The surface this binder covers is a stretch of β-sheet and its neighbouring loops, where exposed hydrophobic side chains sit among polar and charged ones. It belongs to the bacterial ribosomal protein S18-alanine N-acetyltransferase. Every structure and outcome here is a computer prediction, not a measurement.

Target sequence: MPDHLSAENIHSAIRGLDSRLEDDSDERFSVEPMKPADLAQVLAIERESFDSPWSKSSFEAELGKSYAGLRVARIKGGDHIGPVLGYICFWLVADELQITNLAVHPEFRHRSIGWQLLVDAFQFGKAAGARLAVLEVGRSNKAARALYEKLGFVVVHKRPCYYPESREDGLVMELNPIVS

Starting minibinder, 75 residues: SMTKAELIQMMKEIRAGIIKQLDAAVEPDNIARLQKLLDEVTALIAEAQVSDDMDNLKNRLRSIAFRFQHVPVED

Backbone model:
Amino acid sequence: MPDHLSAENIHSAIRGLDSRLEDDSDERFSVEPMKPADLAQVLAIERESFDSPWSKSSFEAELGKSYAGLRVARIKGGDHIGPVLGYICFWLVADELQITNLAVHPEFRHRSIGWQLLVDAFQFGKAAGARLAVLEVGRSNKAARALYEKLGFVVVHKRPCYYPESREDGLVMELNPIVS
Amino acid sequence: SMTKAELIQMMKEIRAGIIKQLDAAVEPDNIARLQKLLDEVTALIAEAQVSDDMDNLKNRLRSIAFRFQHVPVED
């Protein structure tokens, strides 16, 4: 009988993979440098994750910056072009790691991928001489704020919104020093 | 440990990024923000030639970079 590519079969395969992502002894994904070939999947996640998503040209510009790091979480065991689970973007400026973007595929949220992307960025930053990390997050983004607070970030500034179309204040959060 | 020469090189790379984005910008608010940042990093490069206060230079570069990343890319 021919195989059928049904929504149920696809969701079942994803759920099976999800349970494997919790197993440290058999790493189910890796964090690696973002490549131009990843951008289609990155942009799809970006557009689903943010009201004002970065453009393709924004990601391309970041890939060309010597002070920028762009990394993806990808399912292990396949080609380098396998599914992207999430990504993190940051700048290394003097002794500071500035997180510029972080997103996780909607179907893989609440699976510690965001945590792992941040830890990977911290390890990368510490190896390059960073001592602290900083980011900005929307005031209403409770899930992201909880993740950052669990990692030890604290609010150090509030940036009020000046435009009527903006929906919320931004919070600047800092982790000082970076811990593993 | 970052040397002053390495820090100045980073200042120049960030300035180059600001210039590139400014050249493409058409929104007046973005132009104004980028021009201010360009003036600030240019002054910082000049001060780095004569200042040995590495913490001050680093703090100012970090502030410039943080504000630069928040100016939207228009293209």

The binder's third helix lies across the sheet, and its first helix reaches the adjoining loops. Each trial makes substitutions in the best design so far, called the reference, and is compared with it.

## Trial 1: K58M

Does K58M favour or disfavour binding to the target?

Result: It disfavours predicted binding. Lys58, in the binder's third helix, rests against target Ala94. Methionine keeps that contact and also touches target Asp95. Removing a positive charge near this acidic loop may cost more than the extra packing returns, so the starting design remains the reference.

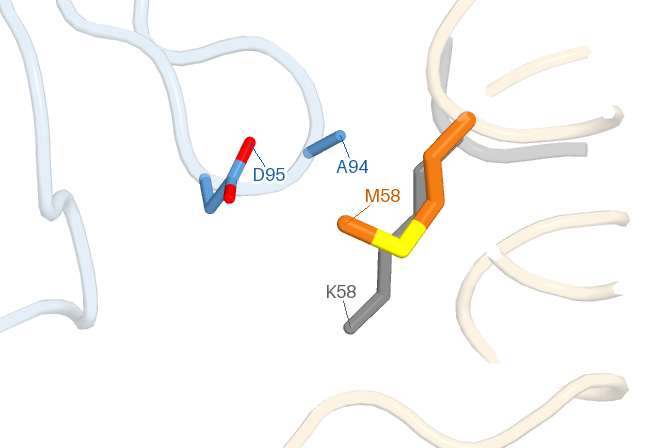
K58M beside target Ala94 and Asp95, with the old side chain in gray, the new one in orange and target residues in blue. These views use one predicted model apiece and draw its polar contacts as dashes; the description keeps to bonds found in a majority of the models.

## Trial 2: M10Q, R62K and Q69N

What is the expected affinity change with M10Q, R62K and Q69N together?

Result: None to speak of is predicted, and the reference stays. In the binder's first helix, Met10 packs against target Val93 and Ala94, whereas Gln10 touches Val93 and hydrogen bonds to the backbone of Leu92 and Ala94. In the third helix, Lys62 keeps arginine's salt bridge to target Asp95 but not to Glu96, and Asn69 keeps target Trp91 but lets go of Gln98 and Thr100. The binder also shifts. Gains and losses may be cancelling.

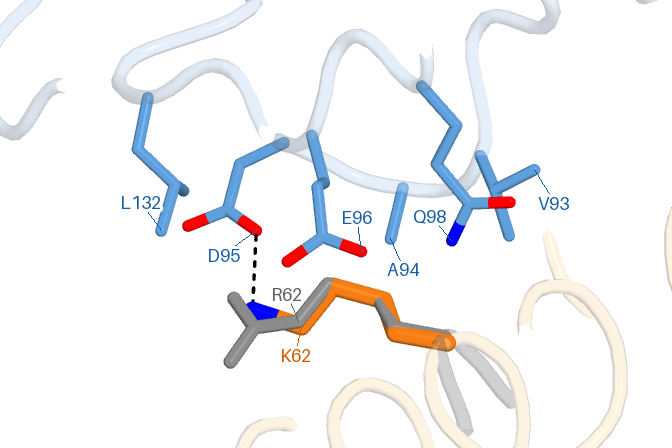
R62K among target Val93, Ala94, Asp95, Glu96 and Gln98.

## Trial 3: Q69N

Does Q69N alone improve binding, or is it a liability?

Result: It is a major liability in the prediction. Here Asn69, like glutamine, touches target Trp91 and Thr100 and hydrogen bonds to Gln98. However, the binder shifts, and its His70 loses a hydrogen bond to target Glu136. Keeping the same partners with a shorter amide may pull the helix out of place.

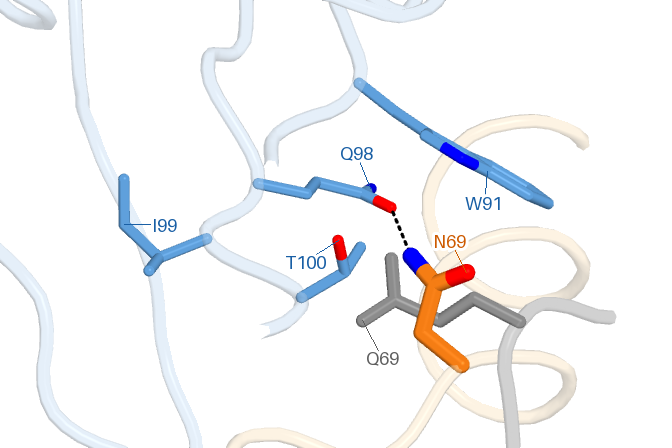
Q69N near target Trp91, Gln98 and Thr100.

## Trial 4: D29V and F66Y

Do D29V and F66Y make a better or a worse binder?

Result: A worse binder, as modelled. Binder Phe66, in the third helix, nestles among target Gln98, Val134, Arg159 and Val172. Tyrosine hydrogen bonds to target Glu136 and Arg159 but leaves the valines, plausibly a poor trade for hydrophobic burial. In the binder's second helix, Asp29 only grazes target Tyr163 and Val29 finds no lasting partner. Either substitution could contribute.

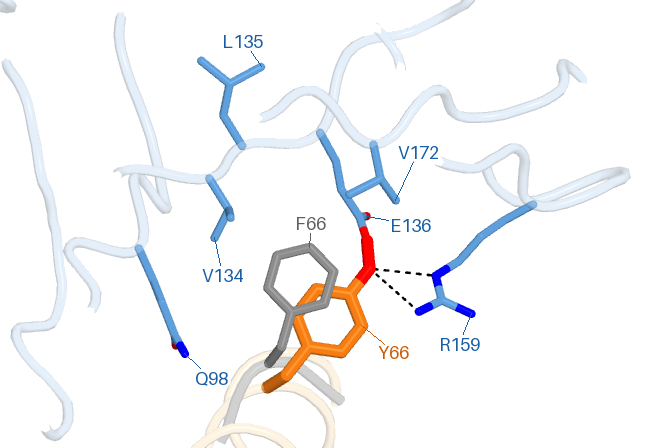
F66Y among target Val134, Glu136, Arg159 and Val172.

## Trial 5: E13Y

Is binding gained or reduced with E13Y?

Result: Predicted binding is sharply reduced. Glu13, in the binder's first helix, hydrogen bonds to target Ser66. Tyrosine instead leans on target Tyr67, and binder Arg62 loses its salt bridge to target Asp95. The glutamate may help seat the binder in a way that aromatic packing cannot.

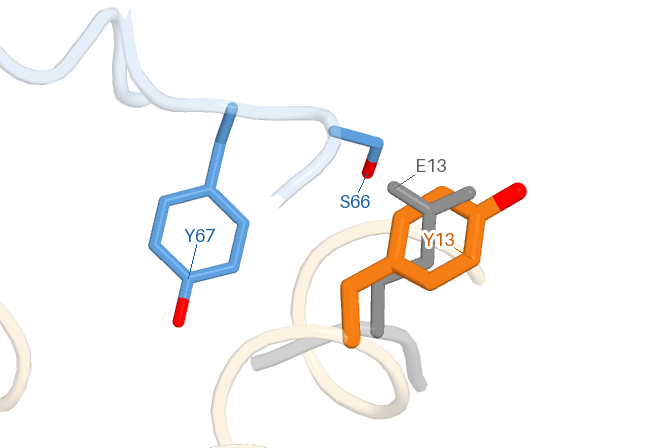
E13Y beside target Ser66 and Tyr67.

## Trial 6: M2F, I14T and F68P

Do M2F, I14T and F68P favour or disfavour binding?

Result: They strongly disfavour predicted binding. In the reference, binder Met2, Ile14 and Phe68 touch target Ala94, Tyr67 and Trp91, respectively. The variant cannot be placed reliably, so its contacts are unknown. Proline in the third helix is a natural suspect because it interrupts backbone hydrogen bonding, but this trial does not isolate it.

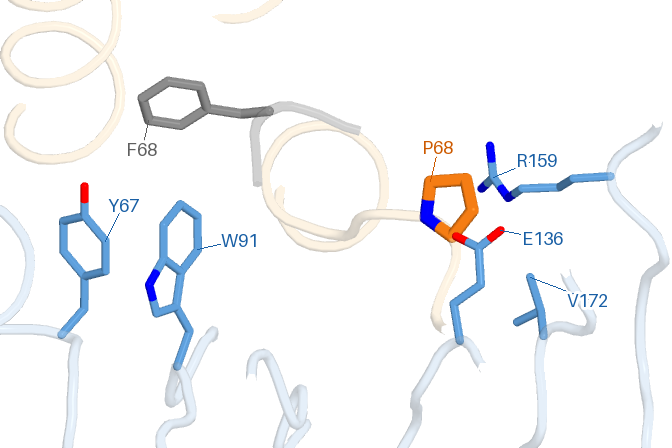
F68P, with the variant laid onto the reference pose, shown with target Tyr67 and Trp91.

## Trial 7: D29I and L61M

What affinity change is expected from D29I and L61M?

Result: A large predicted decrease. Binder Asp29 is peripheral, while Leu61, in the third helix, sits against target Val93. Flexible methionine might fit there less snugly than branched leucine, but with no trustworthy arrangement for the variant, the contacts cannot explain the drop.

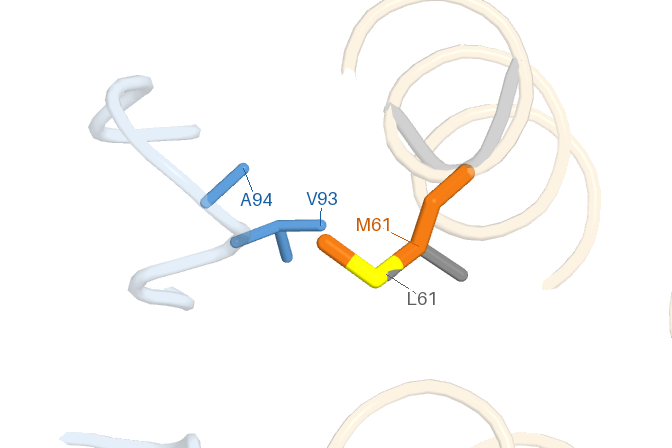
L61M, overlaid on the reference pose, beside target Val93 and Ala94.

## Trial 8: Q69R

Is Q69R an improvement or a liability?

Result: It is a serious liability for computed binding. Arginine retains glutamine's contacts with target Trp91, Gln98 and Thr100 and adds a salt bridge to Glu136. These contacts do not explain the loss, though accommodating a long, charged side chain here may be costly.

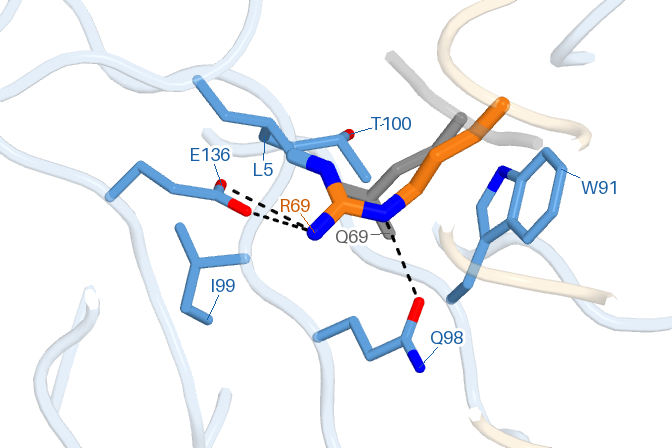
Q69R among target Trp91, Gln98, Thr100 and Glu136.

## Trial 9: K58E

Does K58E turn this into a better or a worse binder?

Result: A far worse binder is predicted. The original lysine touches target Ala94, while the glutamate variant has no dependable placement. Repulsion from target Asp95 and Glu96 is a plausible cause, consistent with the milder loss from neutral methionine.

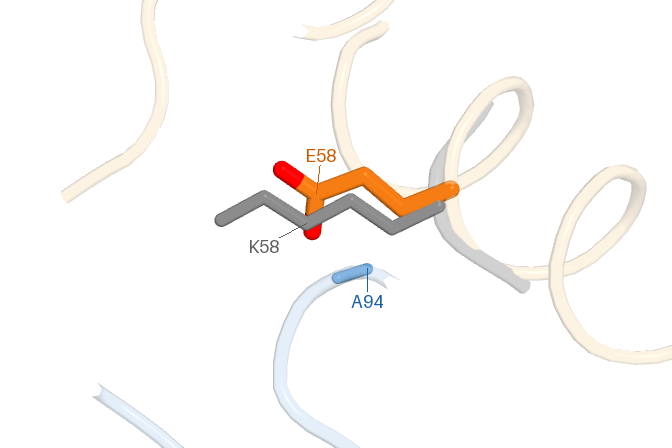
K58E beside target Ala94.

## Trial 10: I14Y, R62L and F66Y

Is binding gained or reduced with I14Y, R62L and F66Y?

Result: Modelled binding is greatly reduced, and no convincing complex emerges. Leucine cannot reproduce binder Arg62's salt bridges to target Asp95 and Glu96. The tyrosines add bulk where binder Ile14 meets target Tyr67, and polarity where binder Phe66 meets the target's valines. The blame cannot be apportioned.

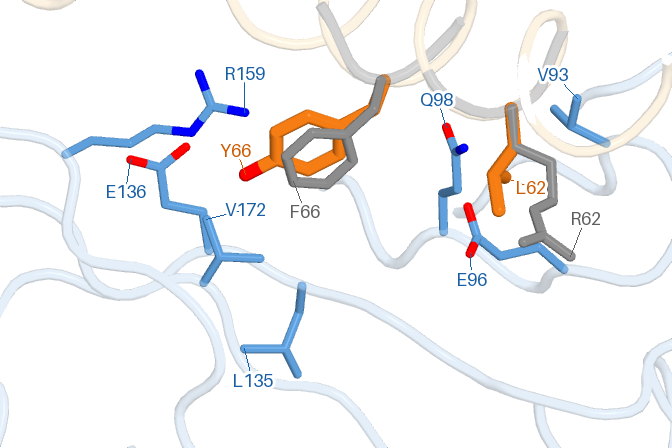
R62L and F66Y, superimposed on the reference pose, with target Glu96, Gln98, Glu136 and Arg159.

## Trial 11: M10Y, A65Q and H70D

Does combining M10Y, A65Q and H70D favour or disfavour binding?

Result: It heavily disfavours computed binding. Binder Met10 lies against target Val93 and Ala94, and binder Ala65 against target Trp91 and Val93, so larger replacements may crowd the interface. Aspartate also puts an acid where binder His70 meets target Glu136. These remain guesses, since the variant's position is uncertain. The starting design is still the reference.

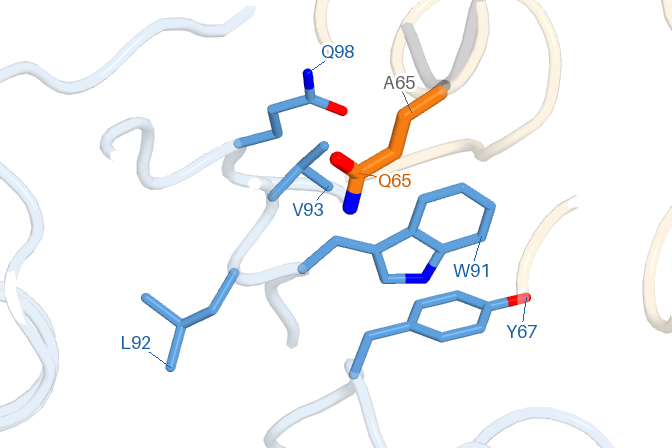
A65Q, laid onto the reference pose, near target Trp91, Leu92 and Val93.

## Trial 12: M10Q and E74D

What is the expected affinity change for M10Q with E74D?

Result: A predicted increase, and both substitutions enter the reference. Where methionine only packs, binder Gln10 hydrogen bonds to the backbone of target Leu92 and Ala94 while still touching Val93. An amide suits exposed backbone because it can both donate and accept hydrogen bonds. Position 74, in the binder's tail, has no persistent contact before or after, making M10Q the likelier contributor, although it is not tested alone.

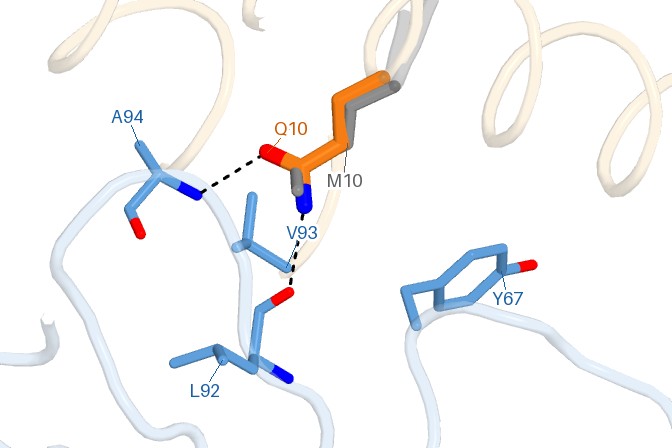
M10Q beside target Leu92, Val93 and Ala94.

## Trial 13: R62K

Does R62K improve binding, or is it a liability?

Result: It improves predicted binding and joins the reference. Lysine gives up arginine's salt bridge to target Glu96, keeps the bridge to Asp95 and the backbone hydrogen bond with Gln98, and adds packing against Val93. Its slimmer chain may fit better where hydrophobic and acidic surfaces meet. In hindsight, M10Q and R62K probably offset Q69N in trial 2.

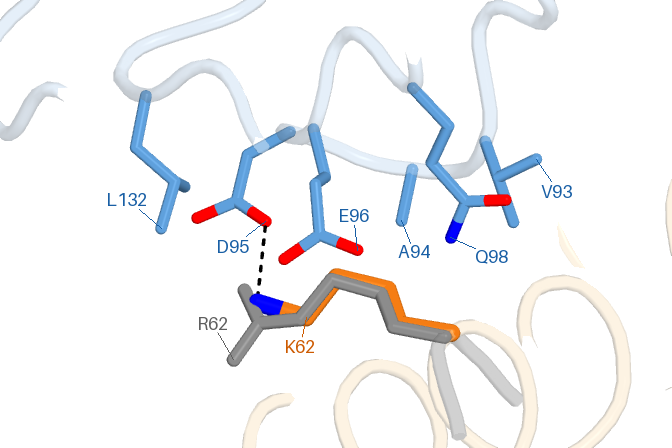
R62K with target Val93, Asp95, Glu96 and Gln98.

## Trial 14: H70D

Does H70D give a better or a worse binder?

Result: A worse binder, by prediction, so histidine stays. Binder His70, late in the third helix, hydrogen bonds to target Glu136 and packs against it and Arg159. Aspartate gains a salt bridge to target Arg159 and a hydrogen bond to Tyr162, but brings negative charge close to Glu136. Turning that partner into a source of repulsion seems to outweigh the gains.

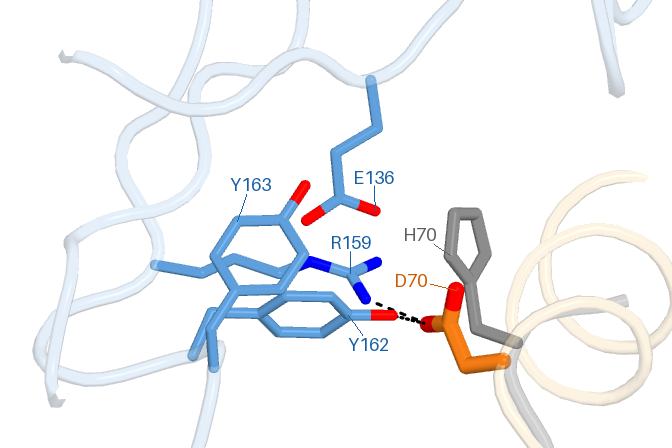
H70D among target Glu136, Arg159 and Tyr162.

## Trial 15: G17D, K58M and Q69S

Is binding gained or reduced with G17D, K58M and Q69S?

Result: Predicted binding is gained, and all three are carried forward. In the binder's first helix, Gly17 scarcely reaches target Tyr67, whereas aspartate hydrogen bonds to it and packs against both it and Lys65. Binder Met58 again touches target Ala94 and Asp95, while binder Ser69 keeps target Trp91 but gives up Gln98 and Thr100.

Asp17 is an attractive explanation, since K58M alone is unfavourable in the starting design. Small serine might also let the helix settle in a way asparagine does not. Neither idea is tested separately.

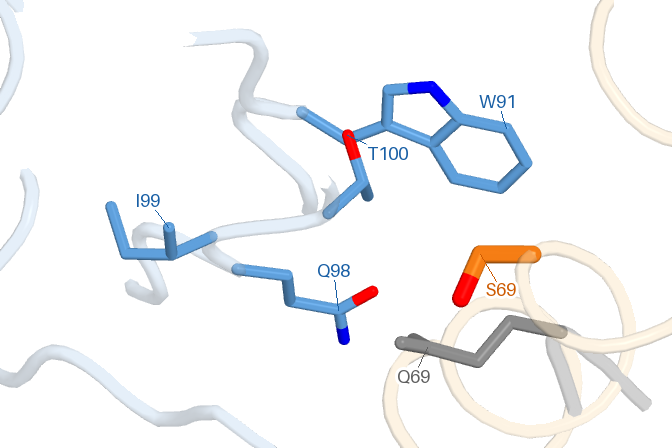
Q69S near target Trp91, Gln98 and Thr100.

## Trial 16: E6T, K62H and D75N

Do E6T, K62H and D75N favour or disfavour binding?

Result: They do neither in the prediction, and the reference is kept. Binder His62 replaces lysine's salt bridge with hydrogen bonds to target Asp95, Glu96 and the Val93 backbone, perhaps an even exchange. Binder position 6 has no stable contact either way, and position 75 loses only a faint brush with target Ser55 and Ser57.

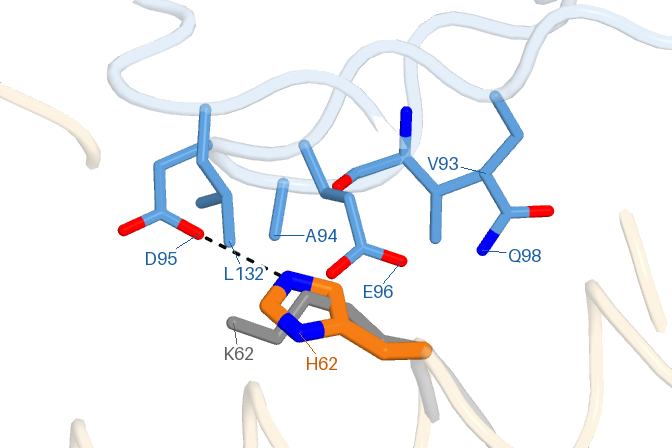
K62H among target Val93, Asp95, Glu96 and Gln98.

## What this target wants

The best design carries M10Q, G17D, K58M, R62K, Q69S and E74D. It is predicted to bind far better than the start, with a confidently modelled interface.

Final sequence: SMTKAELIQQMKEIRADIIKQLDAAVEPDNIARLQKLLDEVTALIAEAQVSDDMDNLMNRLKSIAFRFSHVPVDD

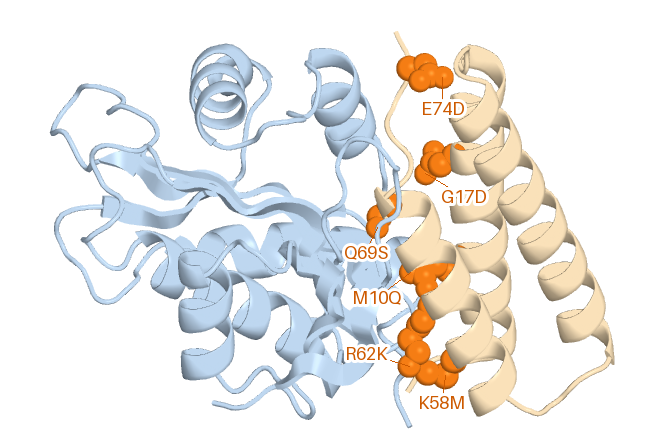
The final complex, with the target in pale blue, the binder in pale orange and side chains that differ from the start as orange spheres.

The predictions favour a third helix that lays hydrophobic side chains on the sheet: binder Leu61, Ala65 and Phe68 over target Trp91 and Val93, and binder Phe66 against target Val134 and Val172. Substitutions at these positions come only in combinations, so each individual preference is tentative.

Around that core, they favour well-matched polar groups: glutamine at binder position 10 for the target's exposed backbone, glutamate at 13 for target Ser66, probably aspartate at 17 for target Tyr67, and histidine at 70 for target Glu136. At 62, facing target Asp95, lysine is preferred to arginine, and histidine appears tolerable. Binder Met58 and Ser69 succeed only as part of a group with Asp17.

The predictions argue against acids at binder positions 58 and 70, tyrosine at 13, asparagine or arginine at 69, and probably tyrosine at 66 or proline within the third helix. An added salt bridge is not enough on this surface, where the modelled gains seem to depend on how well each side chain fits its neighbours.